The surface this nanobody covered had two parts: a loop rich in charged residues and, beside it, the face of a long helix. Both belong to a helix-turn-helix domain-containing protein from an unclassified Synechococcus. Every structure and outcome here was predicted by computer, and none was measured at the bench.

The target sequence: MDTPQQWVAESEAAELLAIKNSTIRTMRRDRRLEPGTHWIYATGTPNGPVTYNVTAIRESMAQRTKEMVAAEAQRRAALRKEKQDSIETFSNDPSVRAGS

The starting nanobody: QVKLEESGGGSVQTGGSLRLTCAASGRTDSIYRVGWFRQAPGKEREFVSGIYWLSGGPGYADSVKGRFTISRDNAKNTVDLQMNSLKPEDTAIYYCAARTGFSGSVSELFYQYWGQGTQVTVSS

A model of the two together, with the target as the first chain:
Amino acid sequence: MDTPQQWVAESEAAELLAIKNSTIRTMRRDRRLEPGTHWIYATGTPNGPVTYNVTAIRESMAQRTKEMVAAEAQRRAALRKEKQDSIETFSNDPSVRAGS
Amino acid sequence: QVKLEESGGGSVQTGGSLRLTCAASGRTDSIYRVGWFRQAPGKEREFVSGIYWLSGGPGYADSVKGRFTISRDNAKNTVDLQMNSLKPEDTAIYYCAARTGFSGSVSELFYQYWGQGTQVTVSS
């Protein structure tokens, strides 16, 4: 399926994405939204009107969400391993056992 | 704002291995993906492998699948490319690049930060 062709102004894009106008503008300025993919200069003029591809933005946010959730799962797994290793280390700690 | 520095390049014979490292510094919290690109003499720069900064999820060009492995070291802010079973056609300057934008394109046009490159030479 090809990229959806609906290019909309900032206010409509923000409404469709359920975010503030200032948020979508900041995402564009911070290069979180990519020129050509997520937004364009609608008249081809530098610093001219900008329009957004809401479907492309939704696809990118879905992938970003997947990466964020995967990273959190890895963090939780690492914390569980630390807890397990701490239990084993405490049991076998030479300083505790030897009275160092 | 993000600085990248490659290391680990060099010369090996066909069938050999090399490990490239990309060290990231500066505003590394802004990175979405890191990619390795390569450019052989007289050819266009091409995508080799990429990794999601947060999850470490890898991706590979077809020409290197099964031979190259990309990984990220969370503690060191480095991305490594382990290159095994090297062939003469792998000879190139290898560049590390980083991007902040959230799209899935592998095009180099979406990478804002680039290292200076490291030479890899694979002799027959």

Residues are numbered sequentially along each chain, without an antibody numbering scheme. At the start, the binder's third recognition loop, CDR3, lay along target Arg31, Arg32 and Glu34, and binder Phe102 reached across to the helix. From CDR1 and CDR2, Tyr32 and Tyr52 rested on the target's Arg64 and Glu67, respectively. Each mutant was made from the best binder so far, which we will call the template.

## Mutant 1

We begin with p.Tyr52Phe + p.Gly101Tyr + p.Phe102Leu, which ranked worse than the template. Binder Tyr52 had rested on target Glu67, Gly101 had shared a backbone hydrogen bond with target Arg31, and Phe102 had nestled among target Arg32, Met61 and Arg64. The model could not place the mutant reliably, so we have no new contacts to compare and cannot single out one mutation.

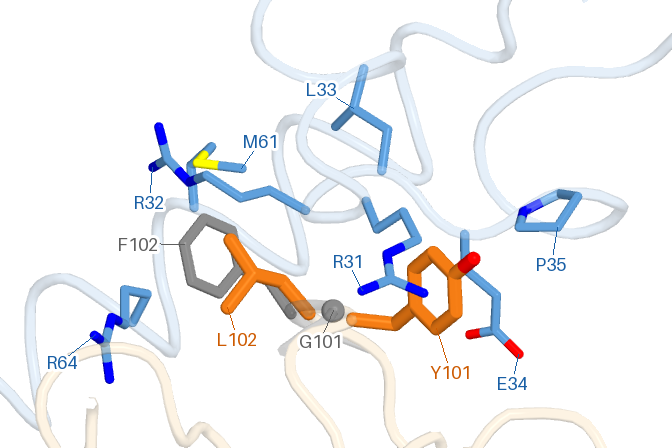
The mutations p.Gly101Tyr + p.Phe102Leu near target Arg32, Met61 and Arg64, with old side chains in gray, new ones in orange and target residues in blue. These views use one predicted model apiece and draw its polar contacts as dashes; only those that persist from model to model count as bonds in the text.

## Mutant 2

On its own, p.Tyr52Asn was predicted to impair binding. The tyrosine had offered target Glu67 a broad, flat surface, which the shorter asparagine probably could not supply. The mutant's position on the target was uncertain.

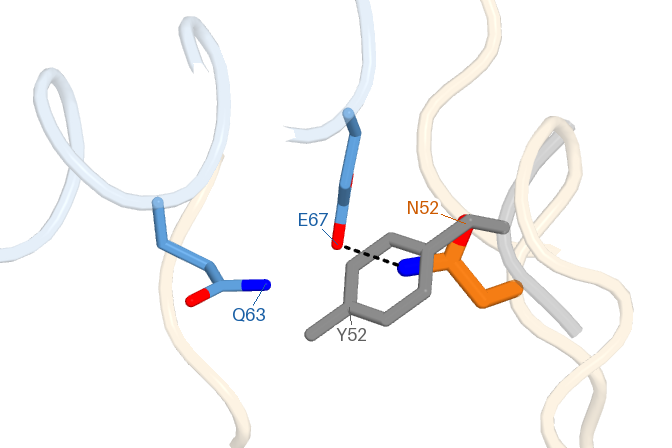
The p.Tyr52Asn site beside target Gln63 and Glu67.

## Mutant 3

Next came p.Tyr32Thr + p.Thr100Met + p.Gly101Leu, which scored far below the template. Binder Tyr32 had leaned on target Arg64, while binder Thr100 and Gly101 had hydrogen-bonded to the backbone of target Arg31. No dependable complex emerged, perhaps because the grip on helix and loop was disturbed at once.

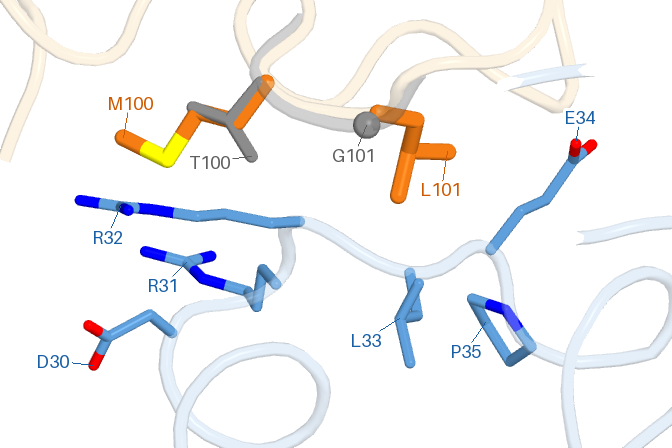
A view of p.Thr100Met + p.Gly101Leu along target Asp30 to Pro35.

## Mutant 4

With p.Asp29Leu, the nanobody was much less likely to bind, by the model. Asp29, in CDR1, had only grazed target Arg32, yet the mutant found no clear placement. The contacts do not explain so large an effect, although losing a negative charge near the target's arginines may have mattered.

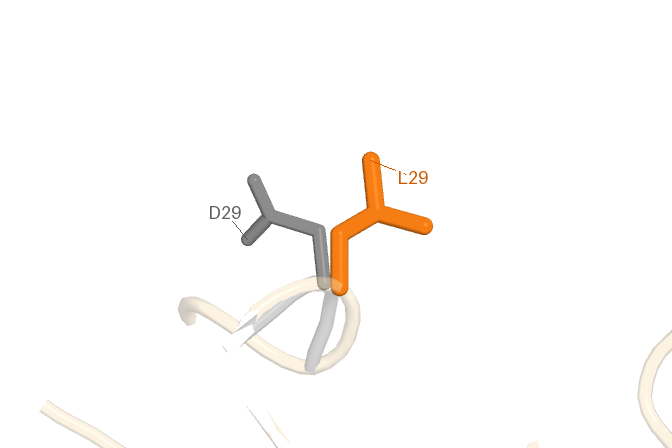
The p.Asp29Leu mutant laid onto the template's pose, with no target residue close enough to draw.

## Mutant 5

The modelled interface improved with p.Thr100Ile. In CDR3, threonine had hydrogen-bonded to the backbone of target Arg31. Isoleucine instead lay against that residue and used its own backbone to bond to target Arg32, while binder Gly101 lost its bond to target Arg31.

Why might a hydrophobic residue suit a charged loop? Arginine has a long hydrocarbon stem, and covering it may have outweighed the lost bonds. This mutant became the template.

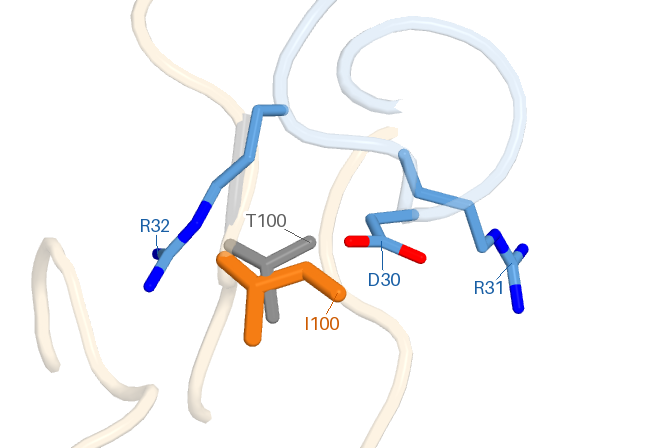
The p.Thr100Ile site with target Asp30, Arg31 and Arg32.

## Mutant 6

On that template, p.Arg99Lys ranked far worse. Arg99, in CDR3, had formed a salt bridge with target Glu34. Lysine kept the charge but lacked arginine's broad hydrogen-bonding tip, which may have mattered among these particular neighbours. The predicted complex was too uncertain to check that idea.

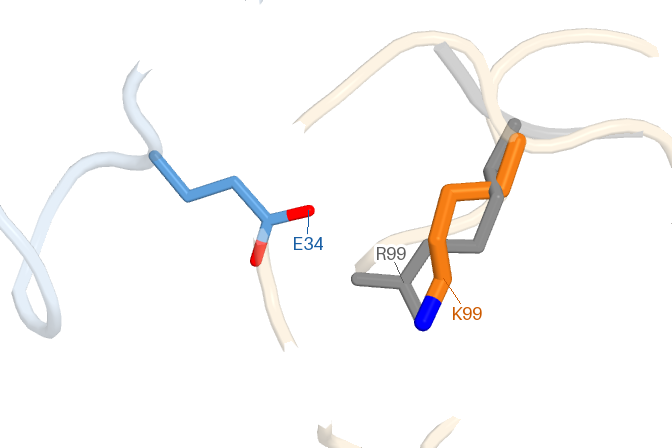
The p.Arg99Lys mutant laid onto the template's pose near target Glu34.

## Mutant 7

The combination p.Tyr52Phe + p.Ile100Thr + p.Gly101Asp was predicted to impair binding severely, and it left the pose unresolved. It removed the hydroxyl from the ring against target Glu67, gave up the isoleucine against target Arg31, and put a negative charge near target Glu34. Undoing the earlier gain and adding repulsion could both have contributed.

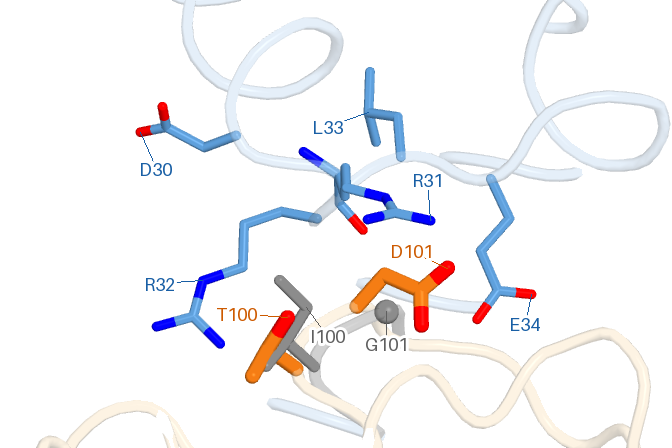
The mutations p.Ile100Thr + p.Gly101Asp laid onto the template's pose beside target Asp30 to Glu34.

## Mutant 8

The combination p.Arg99Lys + p.Ser103Gly + p.Phe110Tyr scored far above the template. All three sites were in CDR3, around target Glu34. Lys99 kept the salt bridge to it, and Gly103 replaced serine's hydrogen bond with one from the backbone. Tyr110 lay against target Glu34 and Pro35, and added hydrogen bonds to target Thr37 and the Pro35 backbone. Binder Gln112 lost its contact with target Arg31.

The new tyrosine hydroxyl is an attractive explanation, but it was never tested alone. Notice, too, that the lysine that fared badly in mutant 6 was accommodated here, so its effect apparently depended on context. All three mutations joined Ile100 in the template.

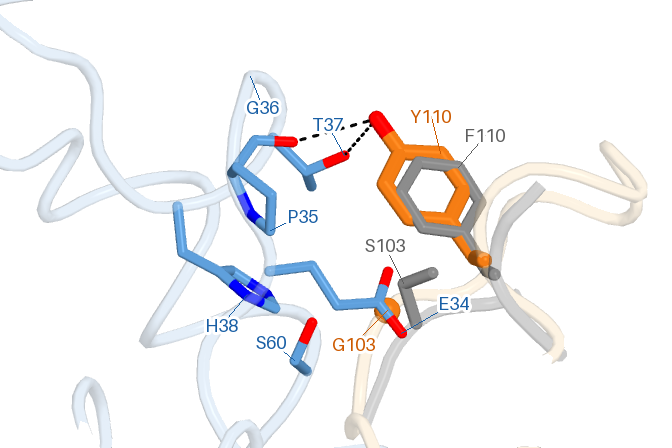
A view of p.Ser103Gly + p.Phe110Tyr with target Glu34, Pro35 and Thr37.

## Mutant 9

With p.Gly101Ser + p.Phe102Leu + p.Tyr110Phe, the modelled interface deteriorated sharply. Ser101 gained a hydrogen bond to target Glu34, and binder Gln112 returned to target Arg31. However, Leu102 no longer reached target Arg64, and Phe110 lost the hydrogen bonds to target Pro35 and Thr37. Binder Leu54 also left target Met68, and binder Ile100 lost its bond to target Arg32. The losses seem to have outweighed the gains.

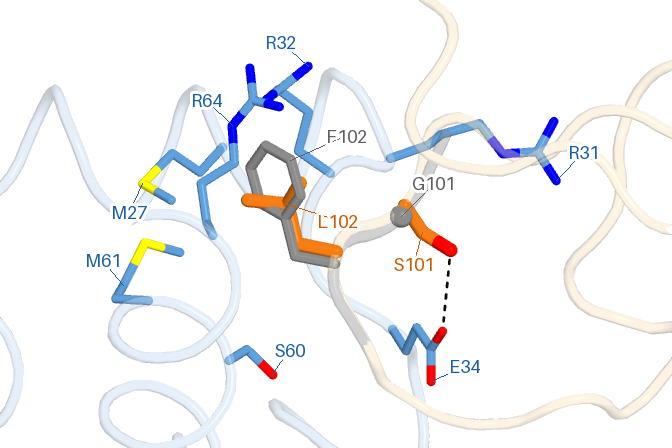
The mutations p.Gly101Ser + p.Phe102Leu among target Arg32, Glu34, Met61 and Arg64.

## Mutant 10

The single mutation p.Gly101Lys ranked far worse, with no trustworthy placement. Glycine had only brushed target Arg31, Arg32 and Glu34. A long, positive side chain may have been crowded there, or repelled by the arginines.

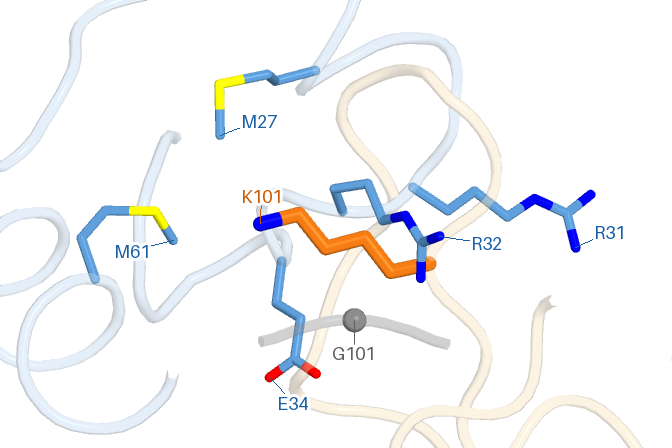
The p.Gly101Lys mutant laid onto the template's pose near target Arg31, Arg32 and Glu34.

## Mutant 11

By the model, p.Ser55Arg + p.Ile100Leu + p.Phe102Ile made binding much less likely. Ser55 had contacted target Glu67 and Gln74, Ile100 had covered target Arg31, and Phe102 had spanned loop and helix. Both CDR3 replacements stayed hydrophobic, so their shape may have been the problem, but so may the bulky arginine in CDR2. There was no reliable structure to decide between them.

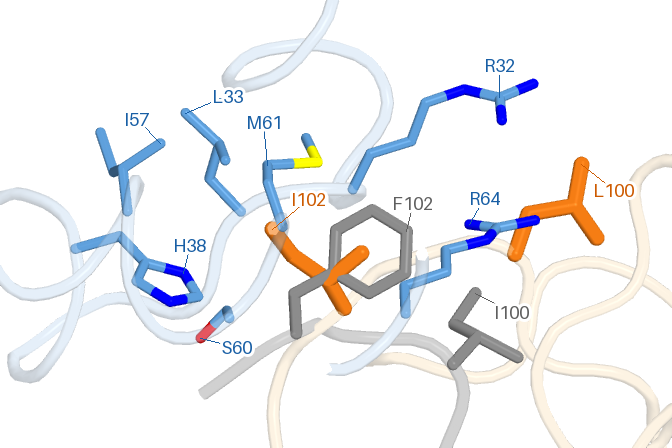
A view of p.Ile100Leu + p.Phe102Ile with target Arg32, Ser60, Met61 and Arg64.

## Mutant 12

Back in CDR2, p.Tyr52Arg scored far below the template. Tyrosine had lain across target Gln63 and Glu67, whereas arginine formed a salt bridge with that glutamate, and the nanobody shifted. New contacts appeared, including binder Leu54 against target Glu67, but Ser30, Ser55 and Ile100 lost interactions with target Arg32, Gln74 and Arg31, respectively. A sensible charge pair apparently came at the expense of the wider fit.

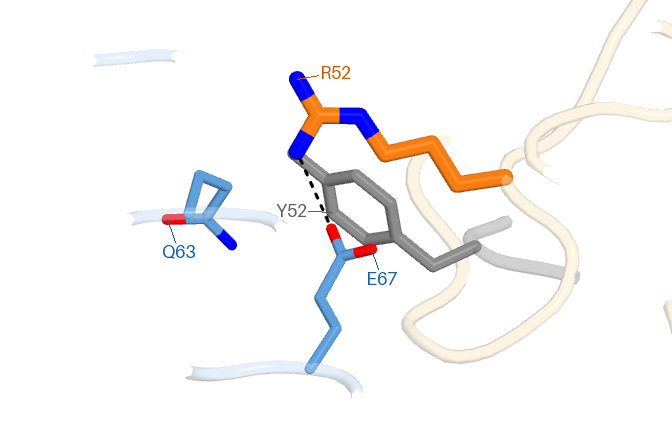
The p.Tyr52Arg site with target Gln63 and Glu67.

## Mutant 13

At the same position, p.Tyr52Ser ranked far worse, and the model settled on no clear complex. Serine had a hydroxyl but no ring to lay across target Gln63 and Glu67. Together with asparagine and arginine, it suggested that polarity could not replace the aromatic surface.

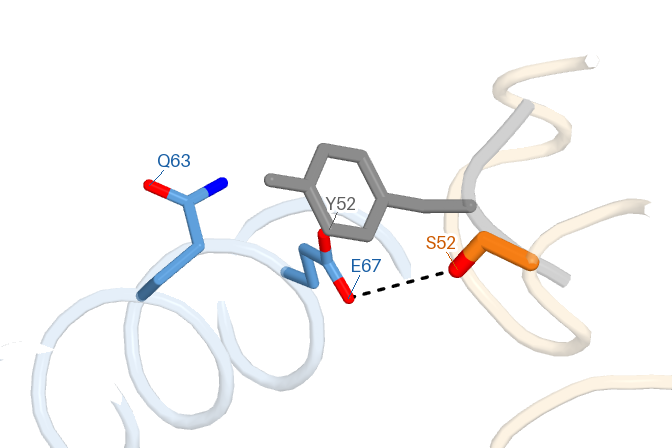
The p.Tyr52Ser site with target Gln63 and Glu67.

## Mutant 14

For p.Tyr32Ile + p.Gly103Glu + p.Tyr110Gly, the prediction was greatly impaired binding and an uncertain pose. The binder lost the ring that had covered target Arg64 and Glu67, along with the one beside target Pro35. It also acquired a negative charge where its backbone had bonded to target Glu34. Any of these could have been costly.

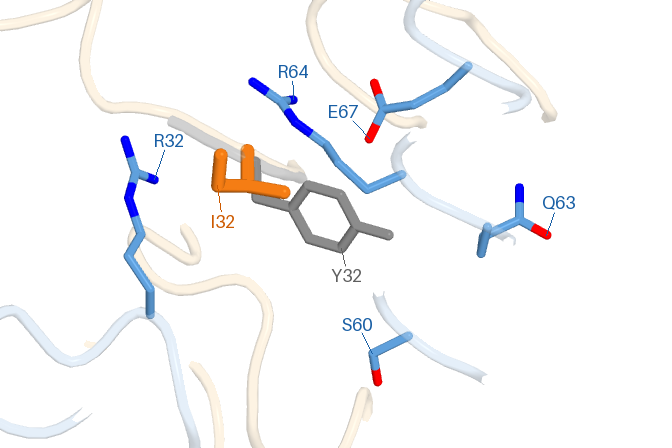
The p.Tyr32Ile mutation laid onto the template's pose near target Arg64 and Glu67.

## Mutant 15

The set p.Tyr32Phe + p.Ile100Asn + p.Gly103Pro scored far below the template and could not be positioned with confidence. Proline lacks the backbone hydrogen that Gly103 had presumably donated to target Glu34. Asparagine offered target Arg31 less hydrophobic surface, and the ring against target Arg64 lost its hydroxyl. Their separate effects remained unknown.

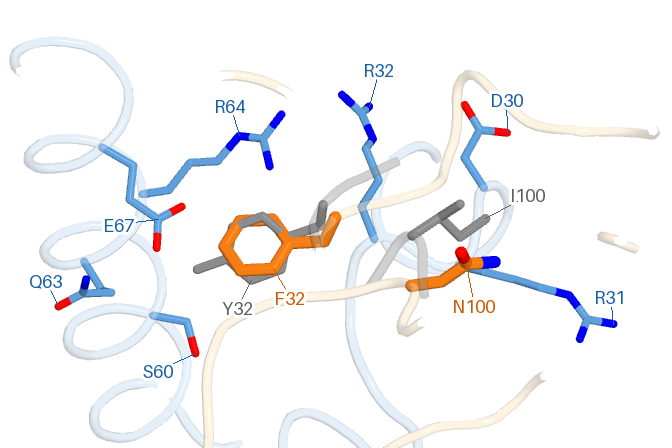
The mutations p.Tyr32Phe + p.Ile100Asn with target Arg31, Arg32, Arg64 and Glu67.

## Mutant 16

A nanobody carrying p.Asp29Leu + p.Tyr52Phe + p.Phe102Tyr was far less likely to bind, by the model, and its placement was unclear. A hydroxyl was removed from the ring on target Gln63 and Glu67, and one was added near target Met61, where it may have fitted poorly. Binder Asp29 had made no lasting contact, but its replacement had already fared badly alone, so we cannot simply blame the rings.

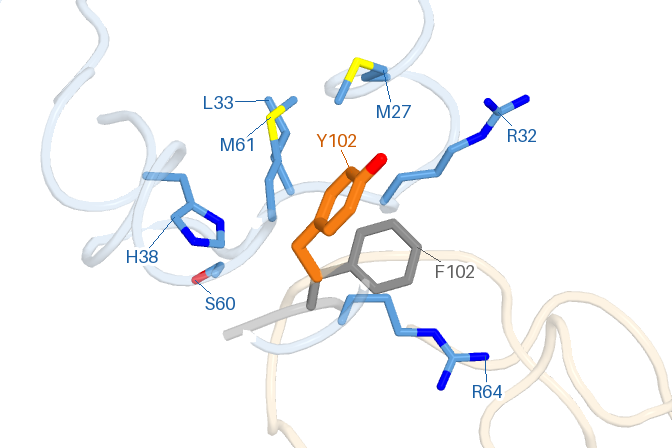
The p.Phe102Tyr site among target Met27, Arg32, Met61 and Arg64.

## Mutant 17

After p.Ser55Phe, the modelled interface deteriorated markedly. This CDR2 serine had sat against target Glu67, with its backbone bonded to target Gln74. Phenylalanine lost both interactions and instead lay on target Ala70, Ala71 and Gln74, while binder Gln112 regained target Arg31. The added packing apparently did not repay the loss.

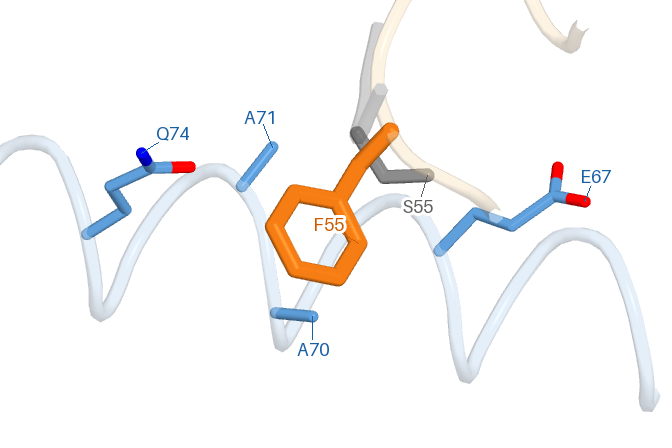
The p.Ser55Phe site beside target Glu67, Ala70, Ala71 and Gln74.

## Mutant 18

The mutation p.Gly103Ala ranked far worse, leaving no convincing pose. Glycine's backbone had bonded to target Glu34, and an added methyl group may have hindered that geometry. Serine had occupied this position earlier, so any such restriction probably depended on the remodelled CDR3.

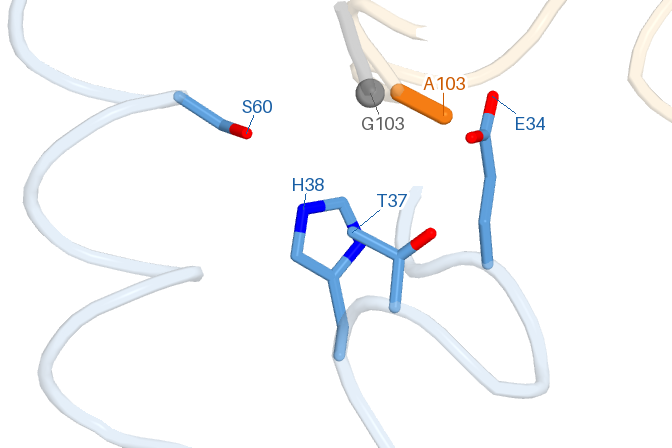
The p.Gly103Ala mutant laid onto the template's pose near target Glu34, Thr37, His38 and Ser60.

## The design and its lessons

The best design was mutant 8, carrying p.Arg99Lys + p.Thr100Ile + p.Ser103Gly + p.Phe110Tyr. It ranked far better than the start, and its interface was predicted with confidence.

Its sequence: QVKLEESGGGSVQTGGSLRLTCAASGRTDSIYRVGWFRQAPGKEREFVSGIYWLSGGPGYADSVKGRFTISRDNAKNTVDLQMNSLKPEDTAIYYCAAKIGFGGSVSELYYQYWGQGTQVTVSS

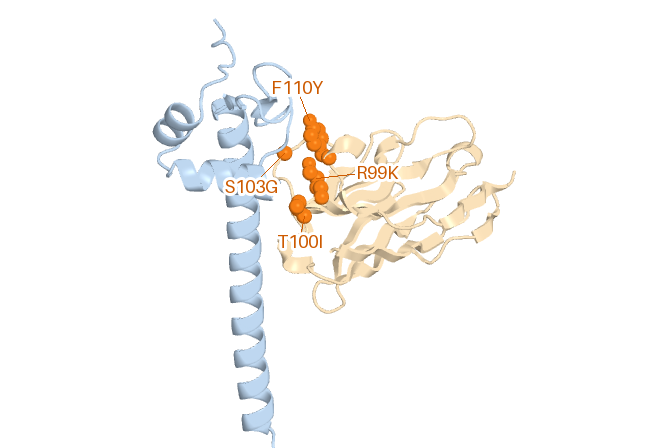
The whole final complex, with the target in pale blue, the binder in pale orange and side chains that differ from the start as orange spheres.

So what did this target want? At its loop, the predictions favored hydrophobic Ile100 against target Arg31, with Lys99, Gly103 and Tyr110 taken together around target Glu34. That set supplied a positive charge, an accessible backbone and a ring whose hydroxyl could reach target Pro35 and Thr37. Between loop and helix, they favored keeping binder Phe102. Along the helix, they favored the binder's aromatic Tyr32 and Tyr52 and its small Ser55, although positions 32 and 102 were only ever changed alongside others.

The predictions argued against enlarging the binder's Gly101 or Gly103, adding bulk at position 55, giving up the ring at position 52, or replacing Asp29 with leucine. They also favored judging any new salt bridge or hydrophobic contact by what it displaced.